Mutating a minibinder against a bacterial RES domain-containing protein

The starting design is a 76-residue minibinder that lays its second and third helices against a bacterial RES domain-containing protein.

Target sequence, possibly one domain of the protein: MTHEHLHVYEVRPRKDKRGVDLISDALPFGRLWYAGADAVANAIGYAEHRSRSHDAVIRVFDESSNVIETHEHKGDFKEW

Starting binder: MSKKELEKRFKKVLLRFESRNEEFVMIALLQLKSINQADLSAREVGKEVINVIKNAKKYDKKLIKEIVAALEKELQ

Modelled complex:
Amino acid sequence: MTHEHLHVYEVRPRKDKRGVDLISDALPFGRLWYAGADAVANAIGYAEHRSRSHDAVIRVFDESSNVIETHEHKGDFKEW
Amino acid sequence: MSKKELEKRFKKVLLRFESRNEEFVMIALLQLKSINQADLSAREVGKEVINVIKNAKKYDKKLIKEIVAALEKELQ
Repeated sequence: MTHEHLHVYEVRPRKDKRGVDLISDALPFGRLWYAGADAVANAIGYAEHRSRSHDAVIRVFDESSNVIETHEHKGDFKEW
Repeated sequence: MSKKELEKRFKKVLLRFESRNEEFVMIALLQLKSINQADLSAREVGKEVINVIKNAKKYDKKLIKEIVAALEKELQ
């Protein structure tokens, strides 16, 4: 099994202002809607868990498409 | 129908499909919980959850079709 591919996620505010979208080619749905007061945190937490065995980057954007947060992690090490 | 009752009905349907694809069903359940927090009526939540599931149709058409049909029945 190769482990060289990076999972890339974007968290973007929805145009209808009813939460955020978590967007990634790593997602089987391609896009997930997160609503409520914890929407951004829940989107990040899901992405980190879903891709915990892969290197991943999660970029959070504001309404002007500026990156306001970047969350990175390295996939699990087999050596431990 | 209340949003609480909608969530109960949709969860029951989605769990019936868990053996077909555990991850797909888990994502759908998380979407149900998340969209239910939006400022929407219960019927709007149901329609939006179905729409999210339909958007995955290129990846698992048969499962999506079966789940969508069962969920639409609950909205009647």

On binder helix 2, Ile27 nestles among the target's Pro28, Phe29, Leu32 and Tyr46, Glu23 forms a salt bridge with target Arg50, and Gln31 and Ser34 hydrogen-bond to the backbone of target Trp33. On helix 3, Glu48 rests against that tryptophan and Val52 against target Phe29.

All structures and binding effects here come from computation, not measurement. Each mutant is made from, and compared with, the template, meaning the best binder so far.

Problem: What does Ile27→Val do in helix 2?

Solution: Predicted binding is about the same, and the template stays. Valine, one carbon smaller, loses target Pro28 but still reaches Phe29, Leu32 and Tyr46, which apparently suffices.

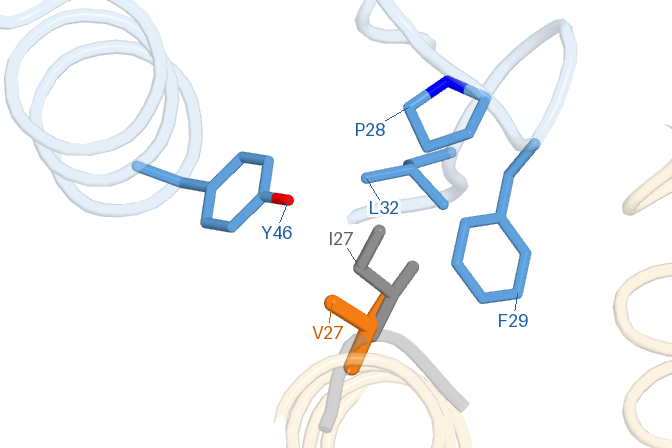
Ile27→Val, with the old side chain gray, the new one orange, and target Pro28, Phe29, Leu32 and Tyr46 blue. Each close-up shows one of several predicted models, with close polar atoms joined by dashes; the discussion ignores those that don't recur across predictions.

Problem: How do the loop mutations Gln37→Trp and Ala56→Leu fare?

Solution: They are expected to hurt. Gln37 grazes target Ala35 and Gly36, and Ala56 sits against target Phe29. The mutant cannot be placed reliably. Added bulk may be responsible, at either position.

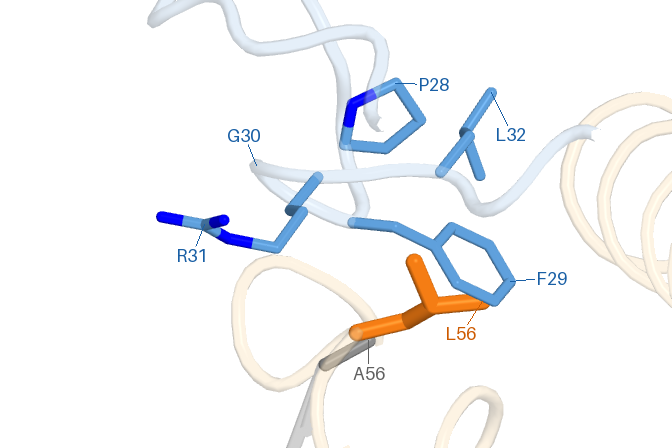
Ala56→Leu laid onto the template's pose, near target Pro28, Phe29 and Arg31.

Problem: What about Ala28→Leu in helix 2?

Solution: This mutant is predicted to bind worse. Alanine only brushes target Phe29, and with leucine no clear binding arrangement emerges. So faint a contact does little to explain the loss.

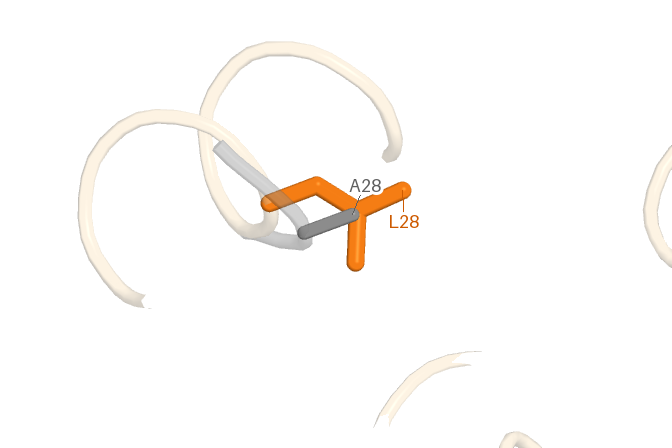
Ala28→Leu, with no target residue near enough to draw.

Problem: What follows from Ile27→Glu with Gln31→Met, both in helix 2?

Solution: The mutant is less likely to bind, by the model, and its position is uncertain. Glutamate puts a charge where isoleucine lies between target Phe29 and Tyr46. Methionine lacks the amide with which Gln31 can hydrogen-bond to the backbone of target Trp33. That loss is a plausible cause, but the mutations are not separated.

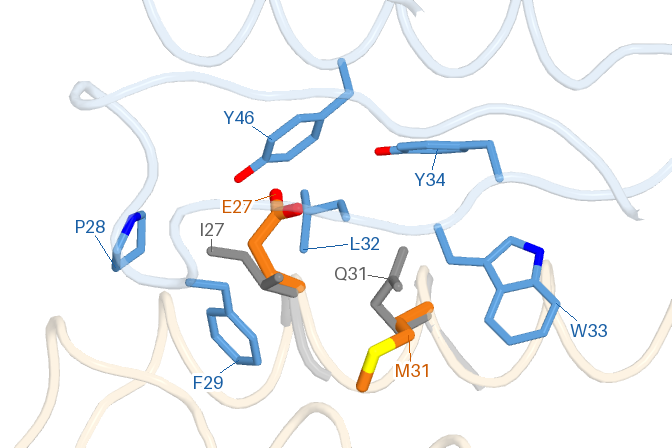
Ile27→Glu and Gln31→Met laid onto the template's pose, near target Phe29, Leu32, Trp33 and Tyr46.

Problem: How does Ile27→Leu combine with Val52→Met in helix 3?

Solution: The pair is predicted to be tolerated, without displacing the template. Position 27 gives up target Leu32, while the longer Met52 picks it up and keeps Phe29. Binder Gln31 also meets target Phe29. The hydrophobic packing seems mostly redistributed.

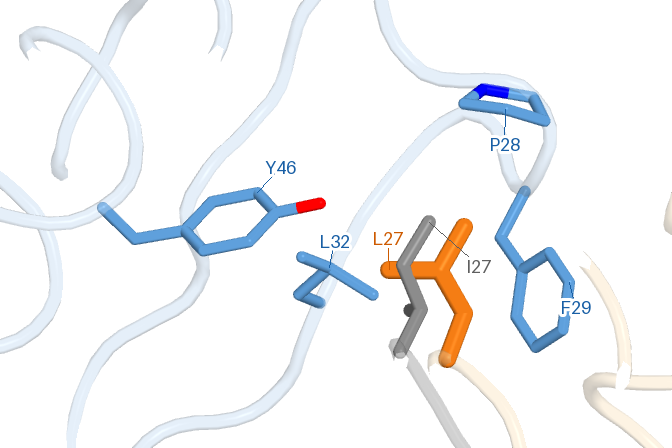
Ile27→Leu beside target Pro28, Phe29, Leu32 and Tyr46.

Problem: What comes of Ser34→Val in helix 2 with Glu48→Asp in helix 3?

Solution: Predicted binding worsens, and no dependable complex emerges. Ser34 hydrogen-bonds to the target backbone at Trp33 and Ala35, and Glu48 lies against Trp33. Valine has no hydroxyl and aspartate has less reach, so either could be responsible.

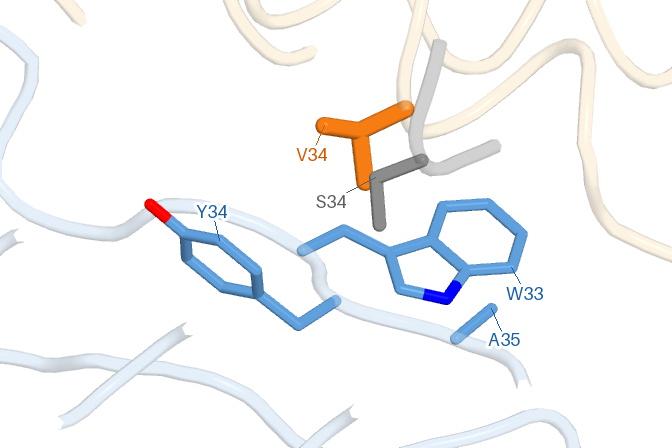
Ser34→Val beside target Trp33, Tyr34 and Ala35.

Problem: What follows from Ile27→Glu with Leu30→His, one helical turn apart?

Solution: This mutant is predicted to bind better and becomes the template. Glu27 keeps isoleucine's packing and adds a hydrogen bond to target Tyr46. His30 retains leucine's contact with that tyrosine while touching and hydrogen-bonding to target Tyr34. Tyrosines offer both a ring and a hydroxyl, which may favor partners that pack and bond at once.

Elsewhere, binder Glu23 gains target Pro28, binder Ala28 and Ile53 settle against target Phe29, and binder Ser34 loses its bond to target Ala35. Glu27 fares differently beside Met31, so a pair's outcome is no verdict on each member.

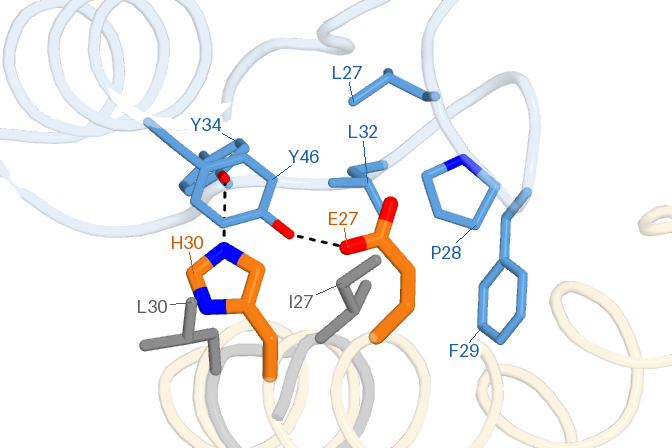
Ile27→Glu and Leu30→His among target Pro28, Phe29, Leu32, Tyr34 and Tyr46.

Problem: What happens with Glu27→Trp plus Asn51→Trp in helix 3?

Solution: The pair is predicted to be severely damaging, leaving no trustworthy fit. Asn51 has no lasting target contact, whereas Glu27 is closely surrounded and bonded to target Tyr46. Crowding at position 27 is therefore the likelier cause, though it is not isolated.

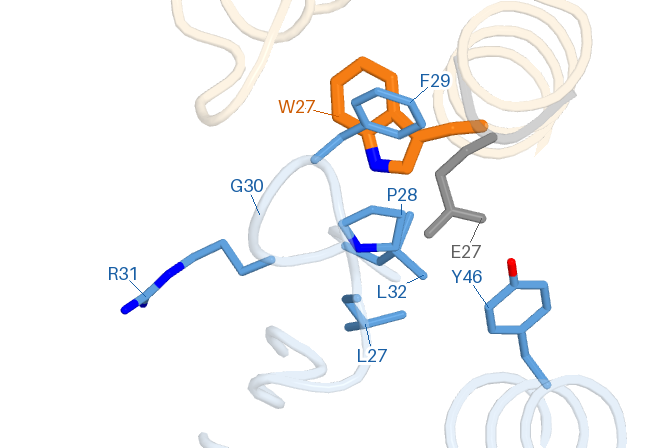
Glu27→Trp near target Pro28, Phe29, Leu32 and Tyr46.

Problem: And Glu27→Lys alone?

Solution: Binding becomes far less likely, by the model, which finds no convincing placement. Lysine cannot accept a hydrogen bond from target Tyr46 as glutamate can, and its positive charge may be unwelcome near target Arg50.

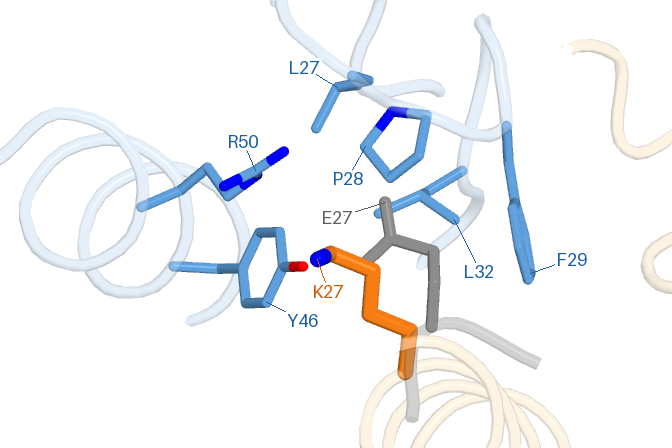
Glu27→Lys near target Phe29, Tyr46 and Arg50.

Problem: What does Glu27→Ala do?

Solution: It is expected to hurt. Alanine keeps target Pro28 and Phe29 but loses Leu32 and Tyr46, hydrogen bond included. Binder Ala28 also leaves target Phe29, although binder Ser34 regains its bond to target Ala35. Glutamate's reach and bonding both seem useful here.

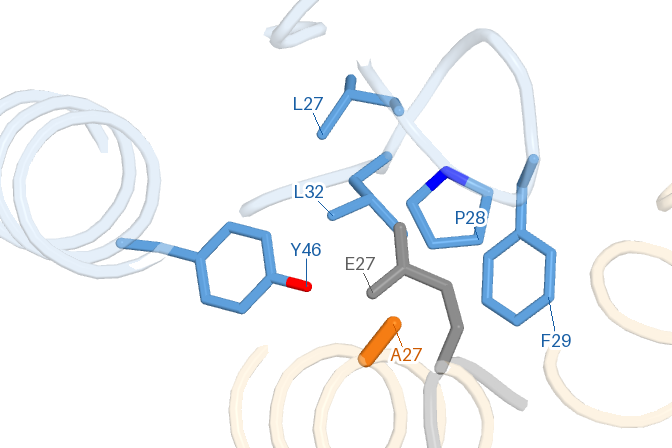
Glu27→Ala beside target Pro28, Phe29, Leu32 and Tyr46.

Problem: How does the loop mutation Ala38→Ser fare?

Solution: It is predicted to be neutral and is not kept. Alanine rests on target Trp33, while serine merely skims target Ala35, suggesting that the alanine contact contributes little.

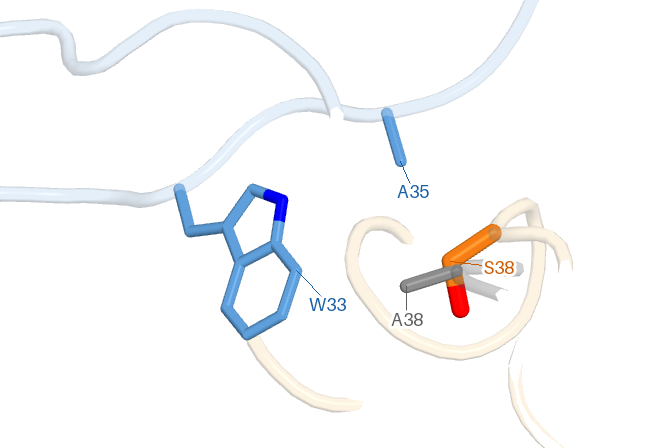
Ala38→Ser beside target Trp33 and Ala35.

Problem: What about Glu48→Trp with Asn51→Leu, both in helix 3?

Solution: The mutant is predicted to bind worse. Position 48 still lies against target Trp33, and position 51 still lacks a stable partner, so the contacts do not explain it. Removing a negative charge near target Arg14 and Arg31 is one possibility.

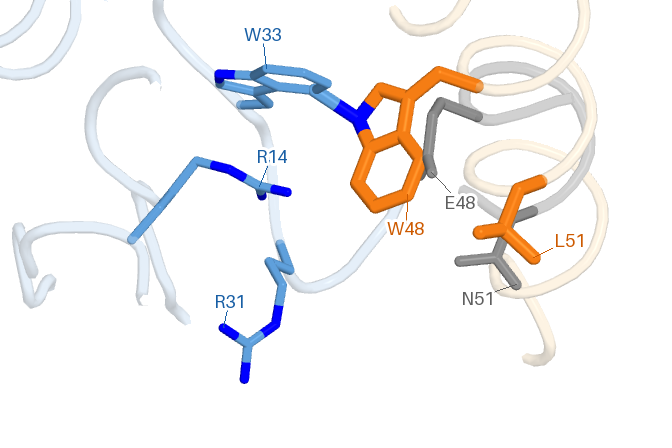
Glu48→Trp and Asn51→Leu near target Arg14, Arg31 and Trp33.

Problem: What comes of Glu23→Tyr in helix 2 with Ala56→Tyr in a loop?

Solution: They are expected to hurt badly, and the binder has no clear seat. Tyrosine cannot reproduce Glu23's salt bridge to target Arg50, and a ring at position 56 may crowd target Phe29. Both mutants that enlarge Ala56 lose ground, but each carries a second mutation.

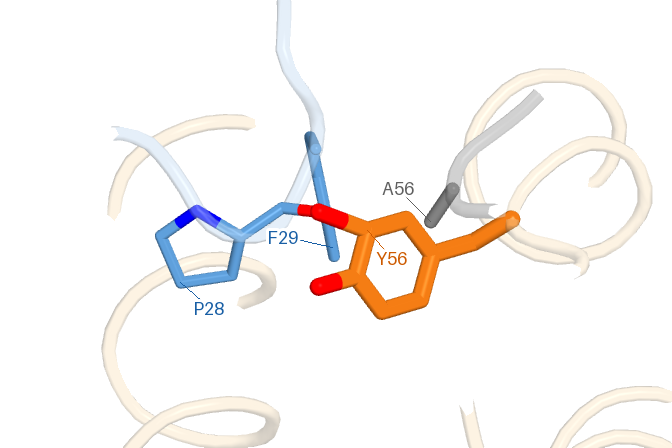
Ala56→Tyr beside target Pro28 and Phe29.

Problem: What happens with Phe24→Thr and Ile35→Ser in helix 2?

Solution: The pair is predicted to be advantageous, and both enter the template. Thr24 still meets target Phe29, while Ser35 only grazes target Trp33, where isoleucine makes firmer contact. Binder Glu27 gains target Leu27 and a hydrogen bond to the backbone of Phe29, as binder Lys58 loses one to the backbone of Leu27. Smaller side chains may let the helix settle differently.

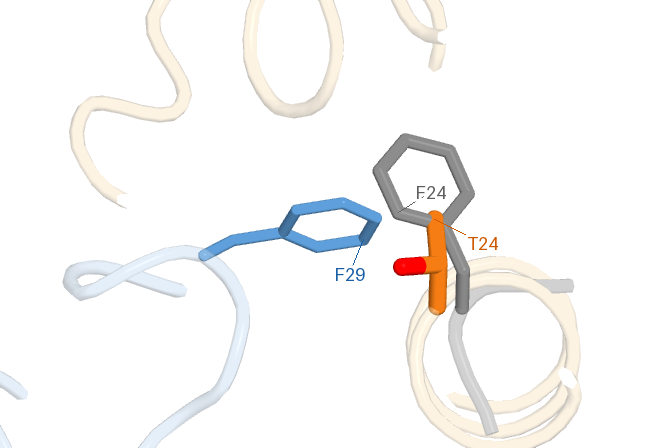
Phe24→Thr beside target Phe29.

Problem: What does Leu40→Val do in the loop after helix 2?

Solution: It is expected to help and is carried forward. In the template, Leu40 leans on target Trp33, whereas valine meets target Arg18. Salt bridges appear from binder Glu44 to target Arg18 and from binder Glu48 to target Arg14, and binder Gln31 gains packing against Trp33. Binder Glu27 loses its newly acquired contacts. The benefit may thus be indirect, arising from better charge pairing nearby.

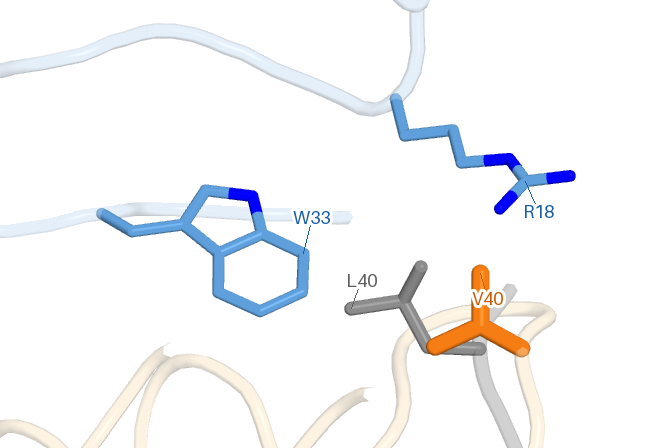
Leu40→Val near target Arg18 and Trp33, with the old binder laid onto the new pose.

Problem: How do Glu27→Ile and His30→Gly fare together?

Solution: Predicted binding is far worse, with no reliable docking. Neither new side chain can keep the hydrogen bonds to target Tyr46 and Tyr34. Glycine also forfeits histidine's packing and tends to destabilize helices. Since isoleucine fits the starting design, glycine may be the larger problem, though it is not tested alone.

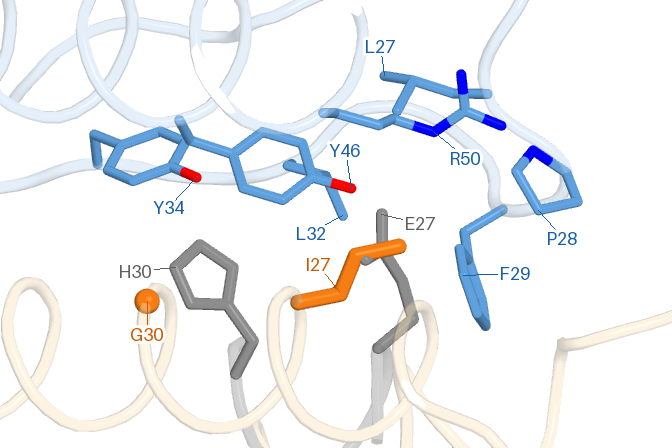
Glu27→Ile and His30→Gly among target Phe29, Leu32, Tyr34 and Tyr46.

Problem: What about Val52→Ile in helix 3?

Solution: The mutant is more likely to bind, by the model, and becomes the template. Like valine, isoleucine touches target Phe29 and Arg31. Binder Gln37 gains target Ala35, while binder Glu44 loses its salt bridge. The extra carbon may fill space better, but the contacts give no clear explanation.

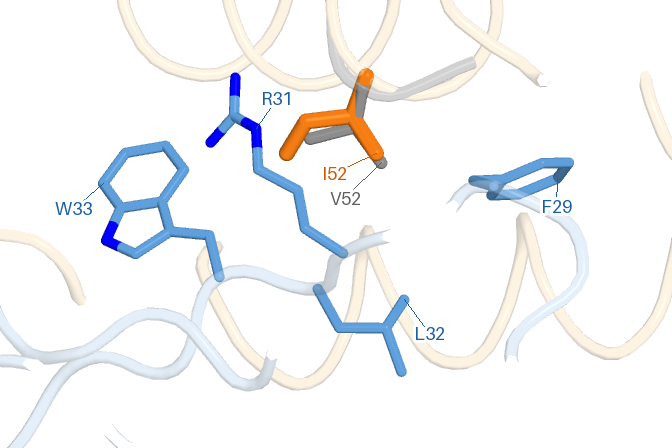
Val52→Ile near target Phe29, Arg31, Leu32 and Trp33.

Problem: What does the reversion Thr24→Phe do?

Solution: Predicted binding hardly changes, so the template keeps threonine. Either residue contacts target Phe29, though binder Gln37 now slips off target Ala35. This hints that the earlier paired gain owes more to Ile35→Ser, although the surrounding design has since changed.

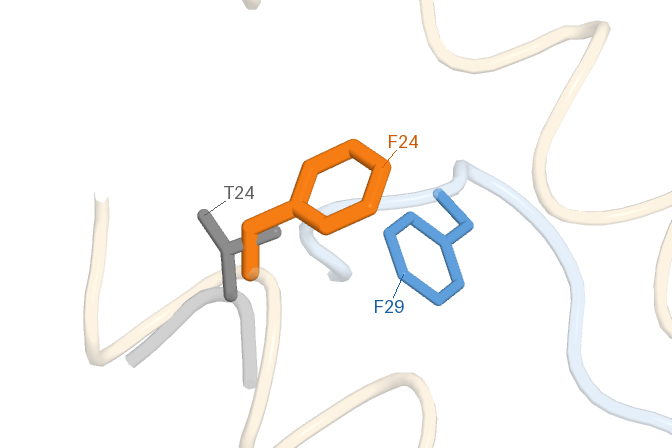
Thr24→Phe beside target Phe29.

The best design carries Phe24→Thr, Ile27→Glu, Leu30→His, Ile35→Ser, Leu40→Val and Val52→Ile. It is predicted to bind far better than the starting design, with a confidently modelled interface.

Final binder: MSKKELEKRFKKVLLRFESRNEETVMEALHQLKSSNQADVSAREVGKEVINIIKNAKKYDKKLIKEIVAALEKELQ

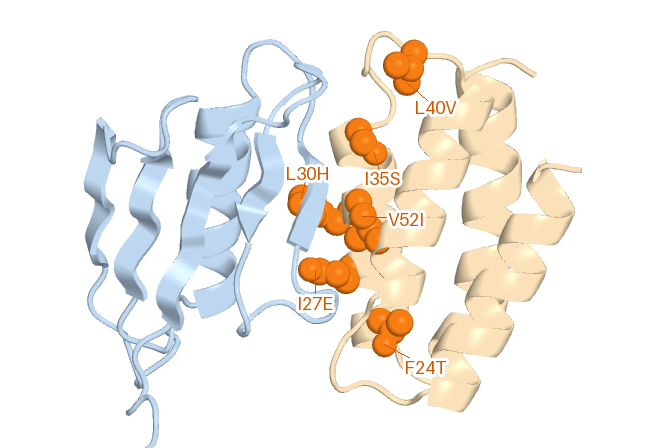
The whole final complex, with the target pale blue, the binder pale orange and the side chains that differ from the start as orange spheres.

Against this target, the predictions favor a helix 2 that combines packing with hydrogen bonds: glutamate at 27 for target Tyr46, histidine at 30 for target Tyr34, and Gln31 and Ser34 for the target backbone at Trp33 and Ala35. Around target Phe29, they favor isoleucine at 52 and small alanines at 28 and 56. The best design also answers the target's arginines with acids, pairing binder Glu23 with Arg50 and binder Glu48 with Arg14 and Arg31. Valine is preferred to leucine at 40, and serine probably suits 35. Position 24 accepts threonine or phenylalanine, and 38 alanine or serine.

The predictions argue against lysine or alanine at 27 and leucine at 28. On the less certain evidence of paired mutations, they also disfavor tryptophan at 27, glycine at 30, bulk at 56, and giving up Glu23, Gln31, Ser34 or Glu48.